# Tuning a minibinder against a peptidoglycan-recognition protein

A tyrosine on one helix of our target, a hymenopteran peptidoglycan-recognition protein, offers a broad aromatic ring beside a loop bearing valine and leucine. A 63-residue helical minibinder sits across this site. All structures and binding effects here are computed, and none has been tested experimentally.

Target sequence: MQKLIFIIFFLFQSYIVGGDENCSEIIKRNEWTNVQAKNINYLIIPIPYVIIHHTVSLECNSKDTCISNIENIRSYHMDTLNWHDIGYSFLIGGDGNIYEGCGWNHEGAHTYGYNKKSISIAFIGNFQNKSASNKMLNAAHKLILCGKSKGILREDVRVIGGKQVIATLSPGFELYKQIQNWPEWVSTP

Starting binder: EPSLAELLKFAKATAATGSIEKIEKAIEILKQIRKERTDEEDKIFIWHLIVYLKKALKKAKAA

The tyrosine is the target's Y76, and the loop includes its V56, S57 and L58. The binder meets them mainly with helix 3. Each round mutates the parent, meaning the best design so far.

## Round 1: F45Y/W47Y

Does F45Y/W47Y hold the target more firmly than the starting design does?

Prediction: Yes, more firmly. On helix 3, Y45 keeps the phenylalanine's contacts with target V56, S57 and L58 and also reaches N126. Y47 lies against target Y76, as the tryptophan did, and adds a hydrogen bond to T80. Either new hydroxyl could be helping, and both mutations carry forward.

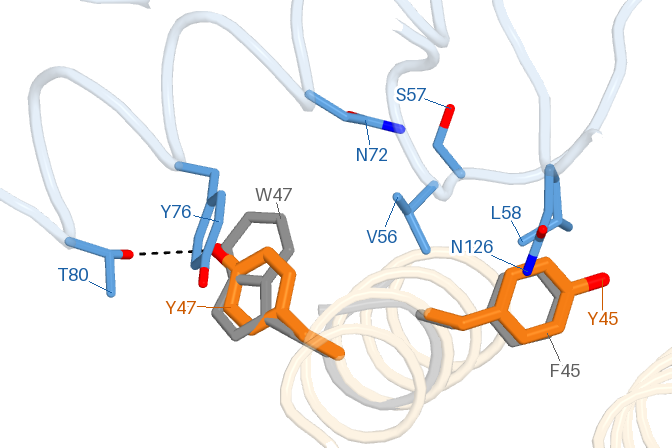
F45Y/W47Y near target V56, L58, Y76, T80 and N126, with old side chains gray, new ones orange and target residues blue. In every panel, a dashed line is a polar contact in that particular model; the text follows the consensus of the predictions, so the two can differ.

## Round 2: L4Y/Y45H

Is L4Y/Y45H expected to keep, gain or lose binding?

Prediction: Likely to lose a great deal. In the parent, L4 on helix 1 grazes target N126 while Y45 covers the loop. The variant cannot be placed reliably, so either extra bulk at 4 or a smaller, more polar ring at 45 might be responsible.

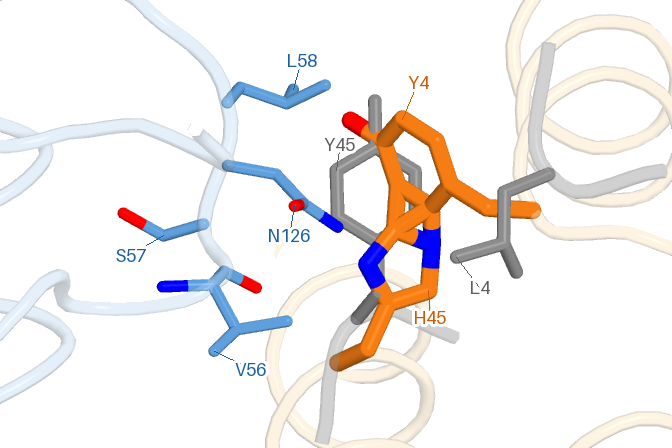
L4Y/Y45H beside target V56, S57, L58 and N126.

## Round 3: R34V

Were the binder to carry R34V, how would it fare?

Prediction: Likely far worse than the parent. R34 on helix 2 only brushes target Y76, yet the valine variant has no convincing docked position. So slight a contact does not explain the loss.

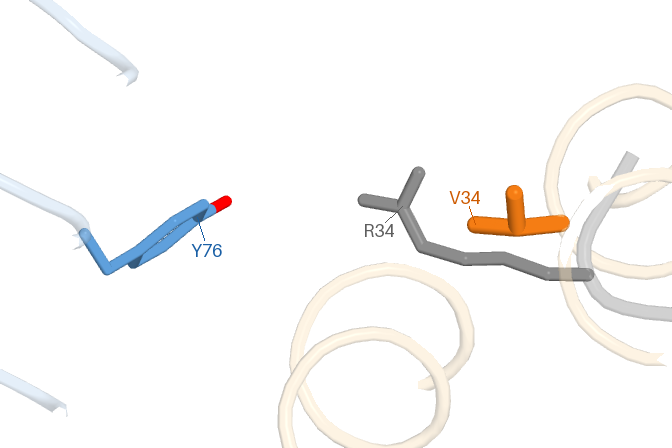
R34V near target Y76.

## Round 4: L49V

Does L49V leave the target more firmly bound?

Prediction: No, about as firmly. Leucine on helix 3 rests against target L58, which the shorter valine scarcely reaches. Close packing here therefore seems dispensable. The parent keeps L49.

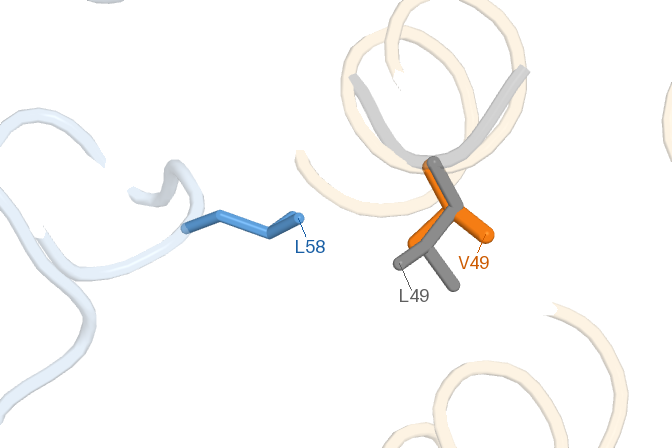
L49V opposite target L58.

## Round 5: Y47H/L49V

Should we expect Y47H/L49V to keep, gain or lose binding?

Prediction: Likely to lose binding. H47 still meets target Y76, but the hydrogen bond to T80 disappears, and V49 again just skims target L58. Binder E41 gains a hydrogen bond to the target's S170 backbone, evidently too little to compensate. Since L49V alone changes little, histidine is the likelier cause.

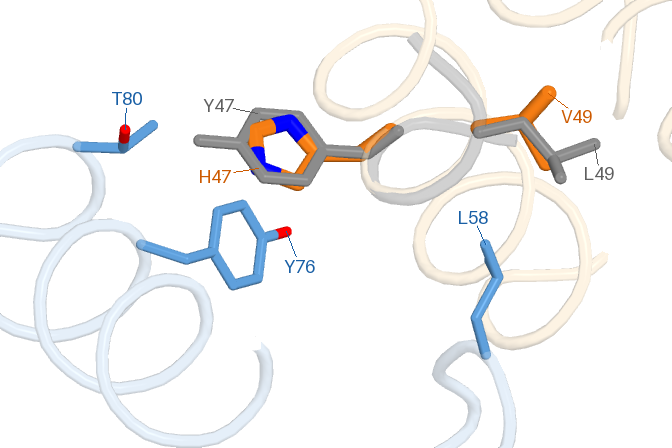
Y47H/L49V with target L58, Y76 and T80.

## Round 6: I44Y/Y47R

How would a binder carrying I44Y/Y47R compare with the parent?

Prediction: Likely far worse, with no dependable model of the complex. The parent's I44, on helix 3, nestles against target V56, where tyrosine may be too bulky. Arginine at 47 also replaces the ring facing target Y76 with a flexible, charged chain. The two effects cannot be separated.

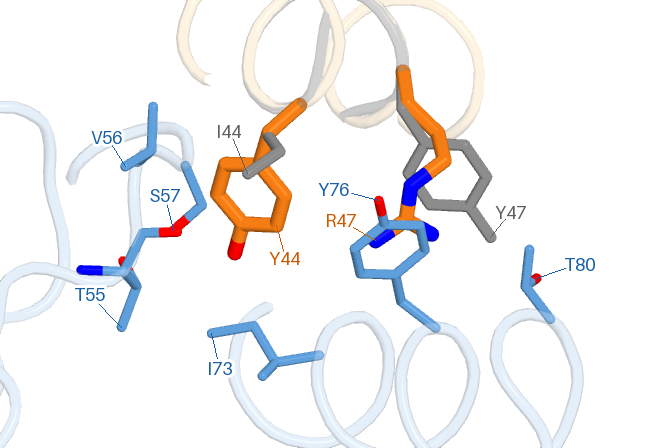
I44Y/Y47R overlaid on the parent's pose, near target V56, Y76 and T80.

## Round 7: Y47L/H48T

Does Y47L/H48T grip the target more firmly than the parent does?

Prediction: No, much less firmly, and its placement is uncertain. Helix 3 gives up neighboring rings: Y47, against target Y76 and T80, and H48, against target S57 and I73. The smaller replacements may leave that surface poorly covered.

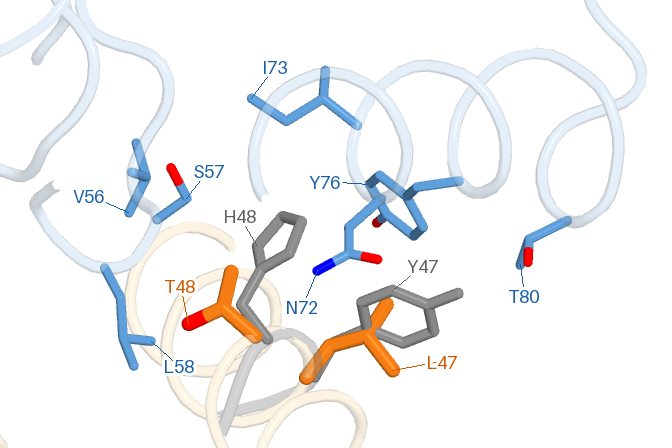
Y47L/H48T overlaid on the parent's pose, near target S57, I73, Y76 and T80.

## Round 8: L49F/K55Q

Is binding expected to hold, rise or fall with L49F/K55Q?

Prediction: Likely to fall sharply. In the parent, L49 touches target L58, and K55, further along helix 3, hydrogen-bonds to target S68 and N72. No trustworthy arrangement emerges for the variant. Phenylalanine might crowd the loop, or the shorter, neutral glutamine might miss those bonds.

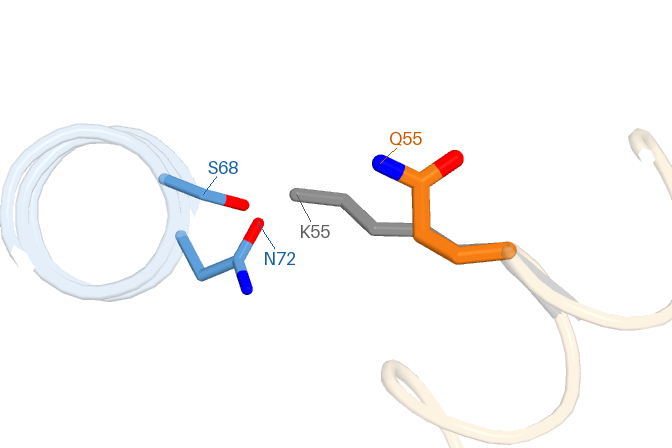
K55Q overlaid on the parent's pose, beside target S68 and N72.

## Round 9: K25E

Were the binder to carry K25E, how would it do against the target?

Prediction: Likely worse than the parent. Neither lysine nor glutamate at this helix 2 position touches the target consistently, so contacts do not explain the cost of reversing the charge.

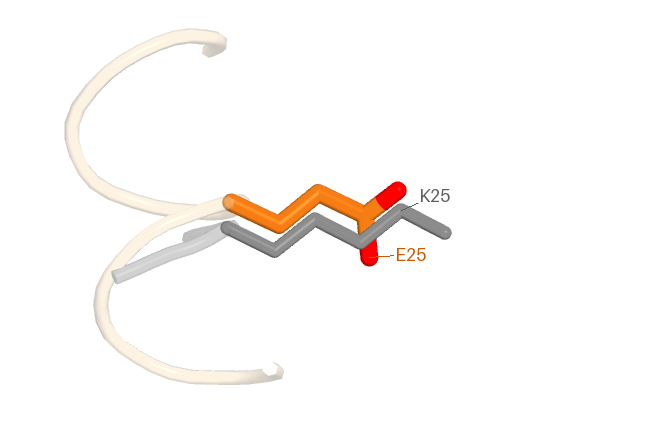
K25E, with no target residue close enough to draw.

## Round 10: I44Q

Does I44Q leave the target bound more firmly?

Prediction: No, far less firmly, with no clear binding orientation. Isoleucine gives target V56 a branched, nonpolar partner. Glutamine's polar amide probably suits that spot poorly, because burying it without hydrogen bond partners is costly.

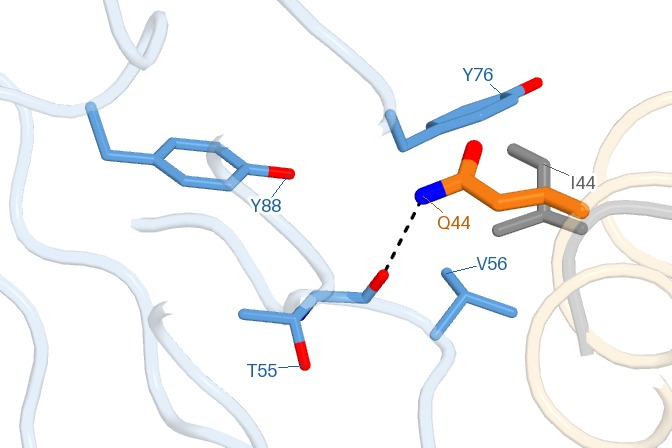
I44Q near target T55, V56, Y76 and Y88.

## Round 11: Y47L

Is Y47L alone expected to keep, gain or lose binding?

Prediction: Likely to lose heavily, and the complex cannot be modeled with confidence. Leucine is hydrophobic, but has neither a flat ring for target Y76 nor a hydroxyl for T80. Greasiness alone appears insufficient here, and this mutation could account for round 7 by itself.

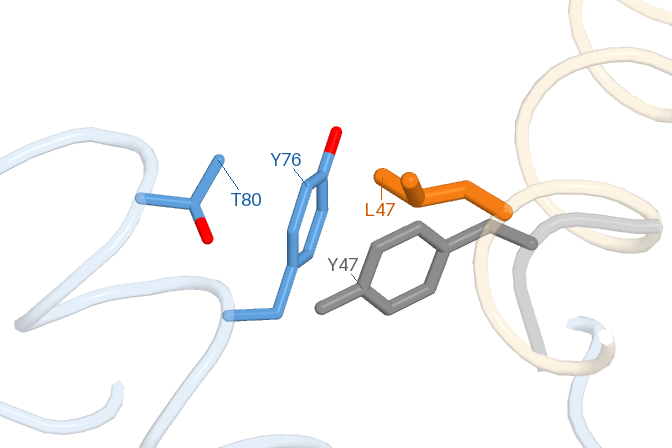
Y47L facing target Y76 and T80.

## Round 12: F10Y/D39E

How would the binder fare with F10Y/D39E?

Prediction: Likely better than the parent. Position 10 lies on helix 1 and position 39 in a loop, and neither makes lasting contact with the target before or after. The interface offers no explanation, and neither mutation can take sole credit. Both carry forward.

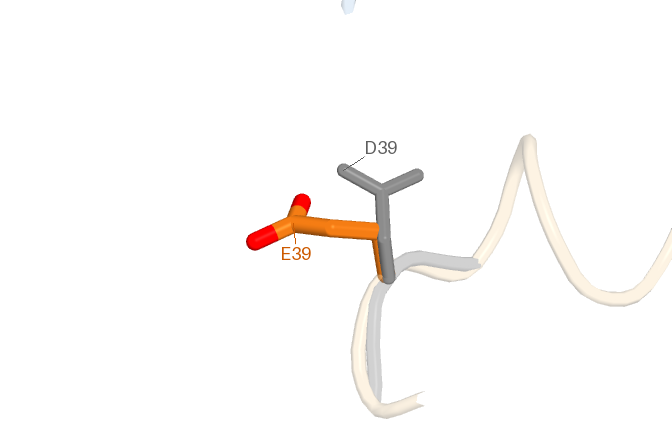
D39E, with no target residue near enough to show.

## Round 13: E41M/K55R

Does E41M/K55R bind more firmly than the new parent?

Prediction: No, much less firmly, and where it sits is unclear. E41 on helix 3 hydrogen-bonds to target H54 and lies against H54, V56 and L169. Methionine lacks the carboxylate for that bond, while arginine may fit target S68 and N72 less well than lysine. Either change could be at fault.

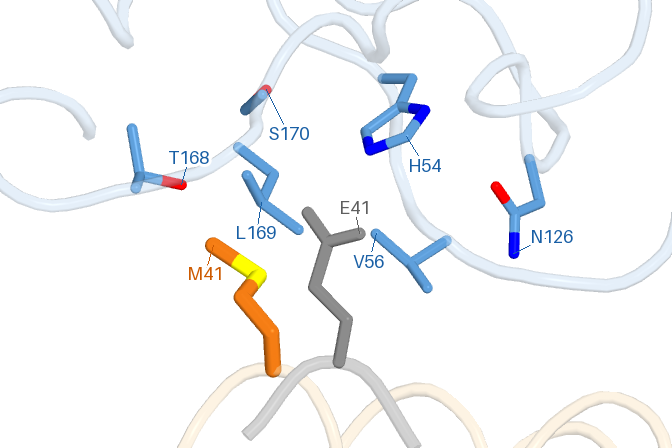
E41M among target H54, V56, L169 and S170.

## Round 14: H48F

Should H48F keep, gain or lose binding?

Prediction: Likely to gain binding. Phenylalanine retains histidine's contacts with target S57 and I73 and extends to N72 and Y76. The larger, nonpolar ring seems to fill the space between the target's loop and helix better. H48F carries forward.

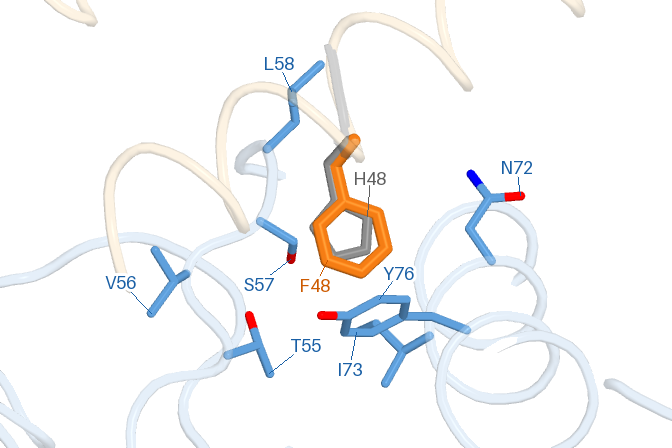
H48F against target S57, N72, I73 and Y76.

## Round 15: I44L/F48T

Were the binder to carry I44L/F48T, how would it compare?

Prediction: Likely far worse than the parent, with no credible bound arrangement. Threonine removes the ring spanning target S57 to Y76, and leucine shifts the branching beside target V56. Losing the ring is a plausible cause, but neither mutation is tested alone.

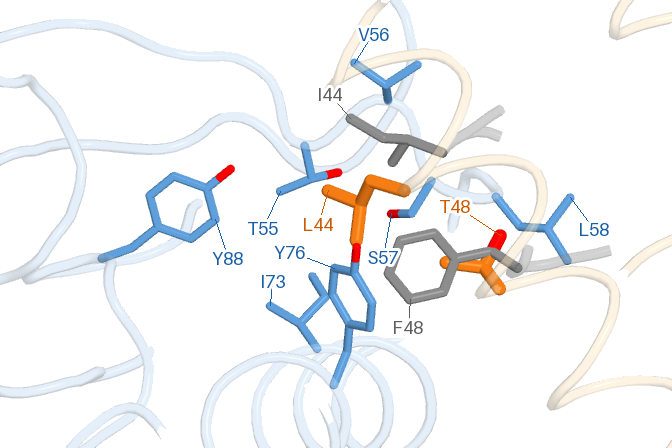
I44L/F48T overlaid on the parent's pose, near target V56, S57, I73 and Y76.

## The resulting design: F10Y/D39E/F45Y/W47Y/H48F

The best design comes from round 14. It is predicted to bind far better than the start, with a confidently modeled interface.

Final binder: EPSLAELLKYAKATAATGSIEKIEKAIEILKQIRKERTEEEDKIYIYFLIVYLKKALKKAKAA

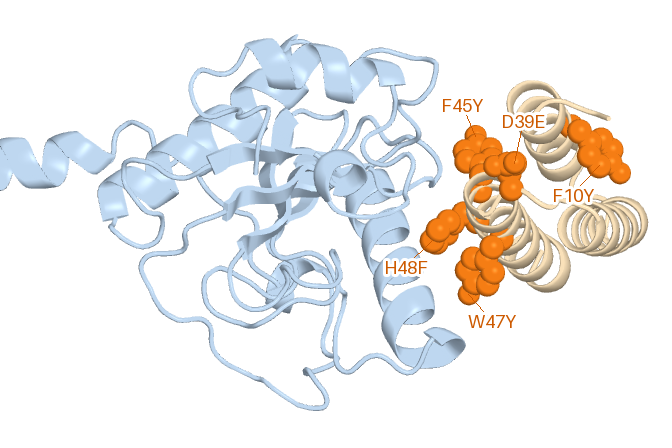
The final complex, with the target pale blue, the binder pale orange and the mutated side chains as orange spheres.

## What this target wants

The predictions favor a binder whose helix 3 presents an aromatic, hydrophobic center. Y47 supplies a ring for target Y76 and a hydroxyl for T80, while binder F48 bridges the target's loop and helix. Along that loop, nonpolar I44 meets target V56, and aromatic Y45 covers target V56 through L58. Binder L8, L49 and Y52 also gather around target L58, and binder V51 touches target N72.

Polar residues flank this center: E41 bonds to target H54, and K55 to target S68 and N72. Keeping both looks prudent, although each is only changed alongside another mutation.

The models argue most directly against leucine at 47 and glutamine at 44, and less directly against histidine at 47 or a small residue at 48. Valine is tolerated at 49. Positions with little or no target contact deserve care too: R34V and K25E weaken predicted binding, while F10Y/D39E together improve it.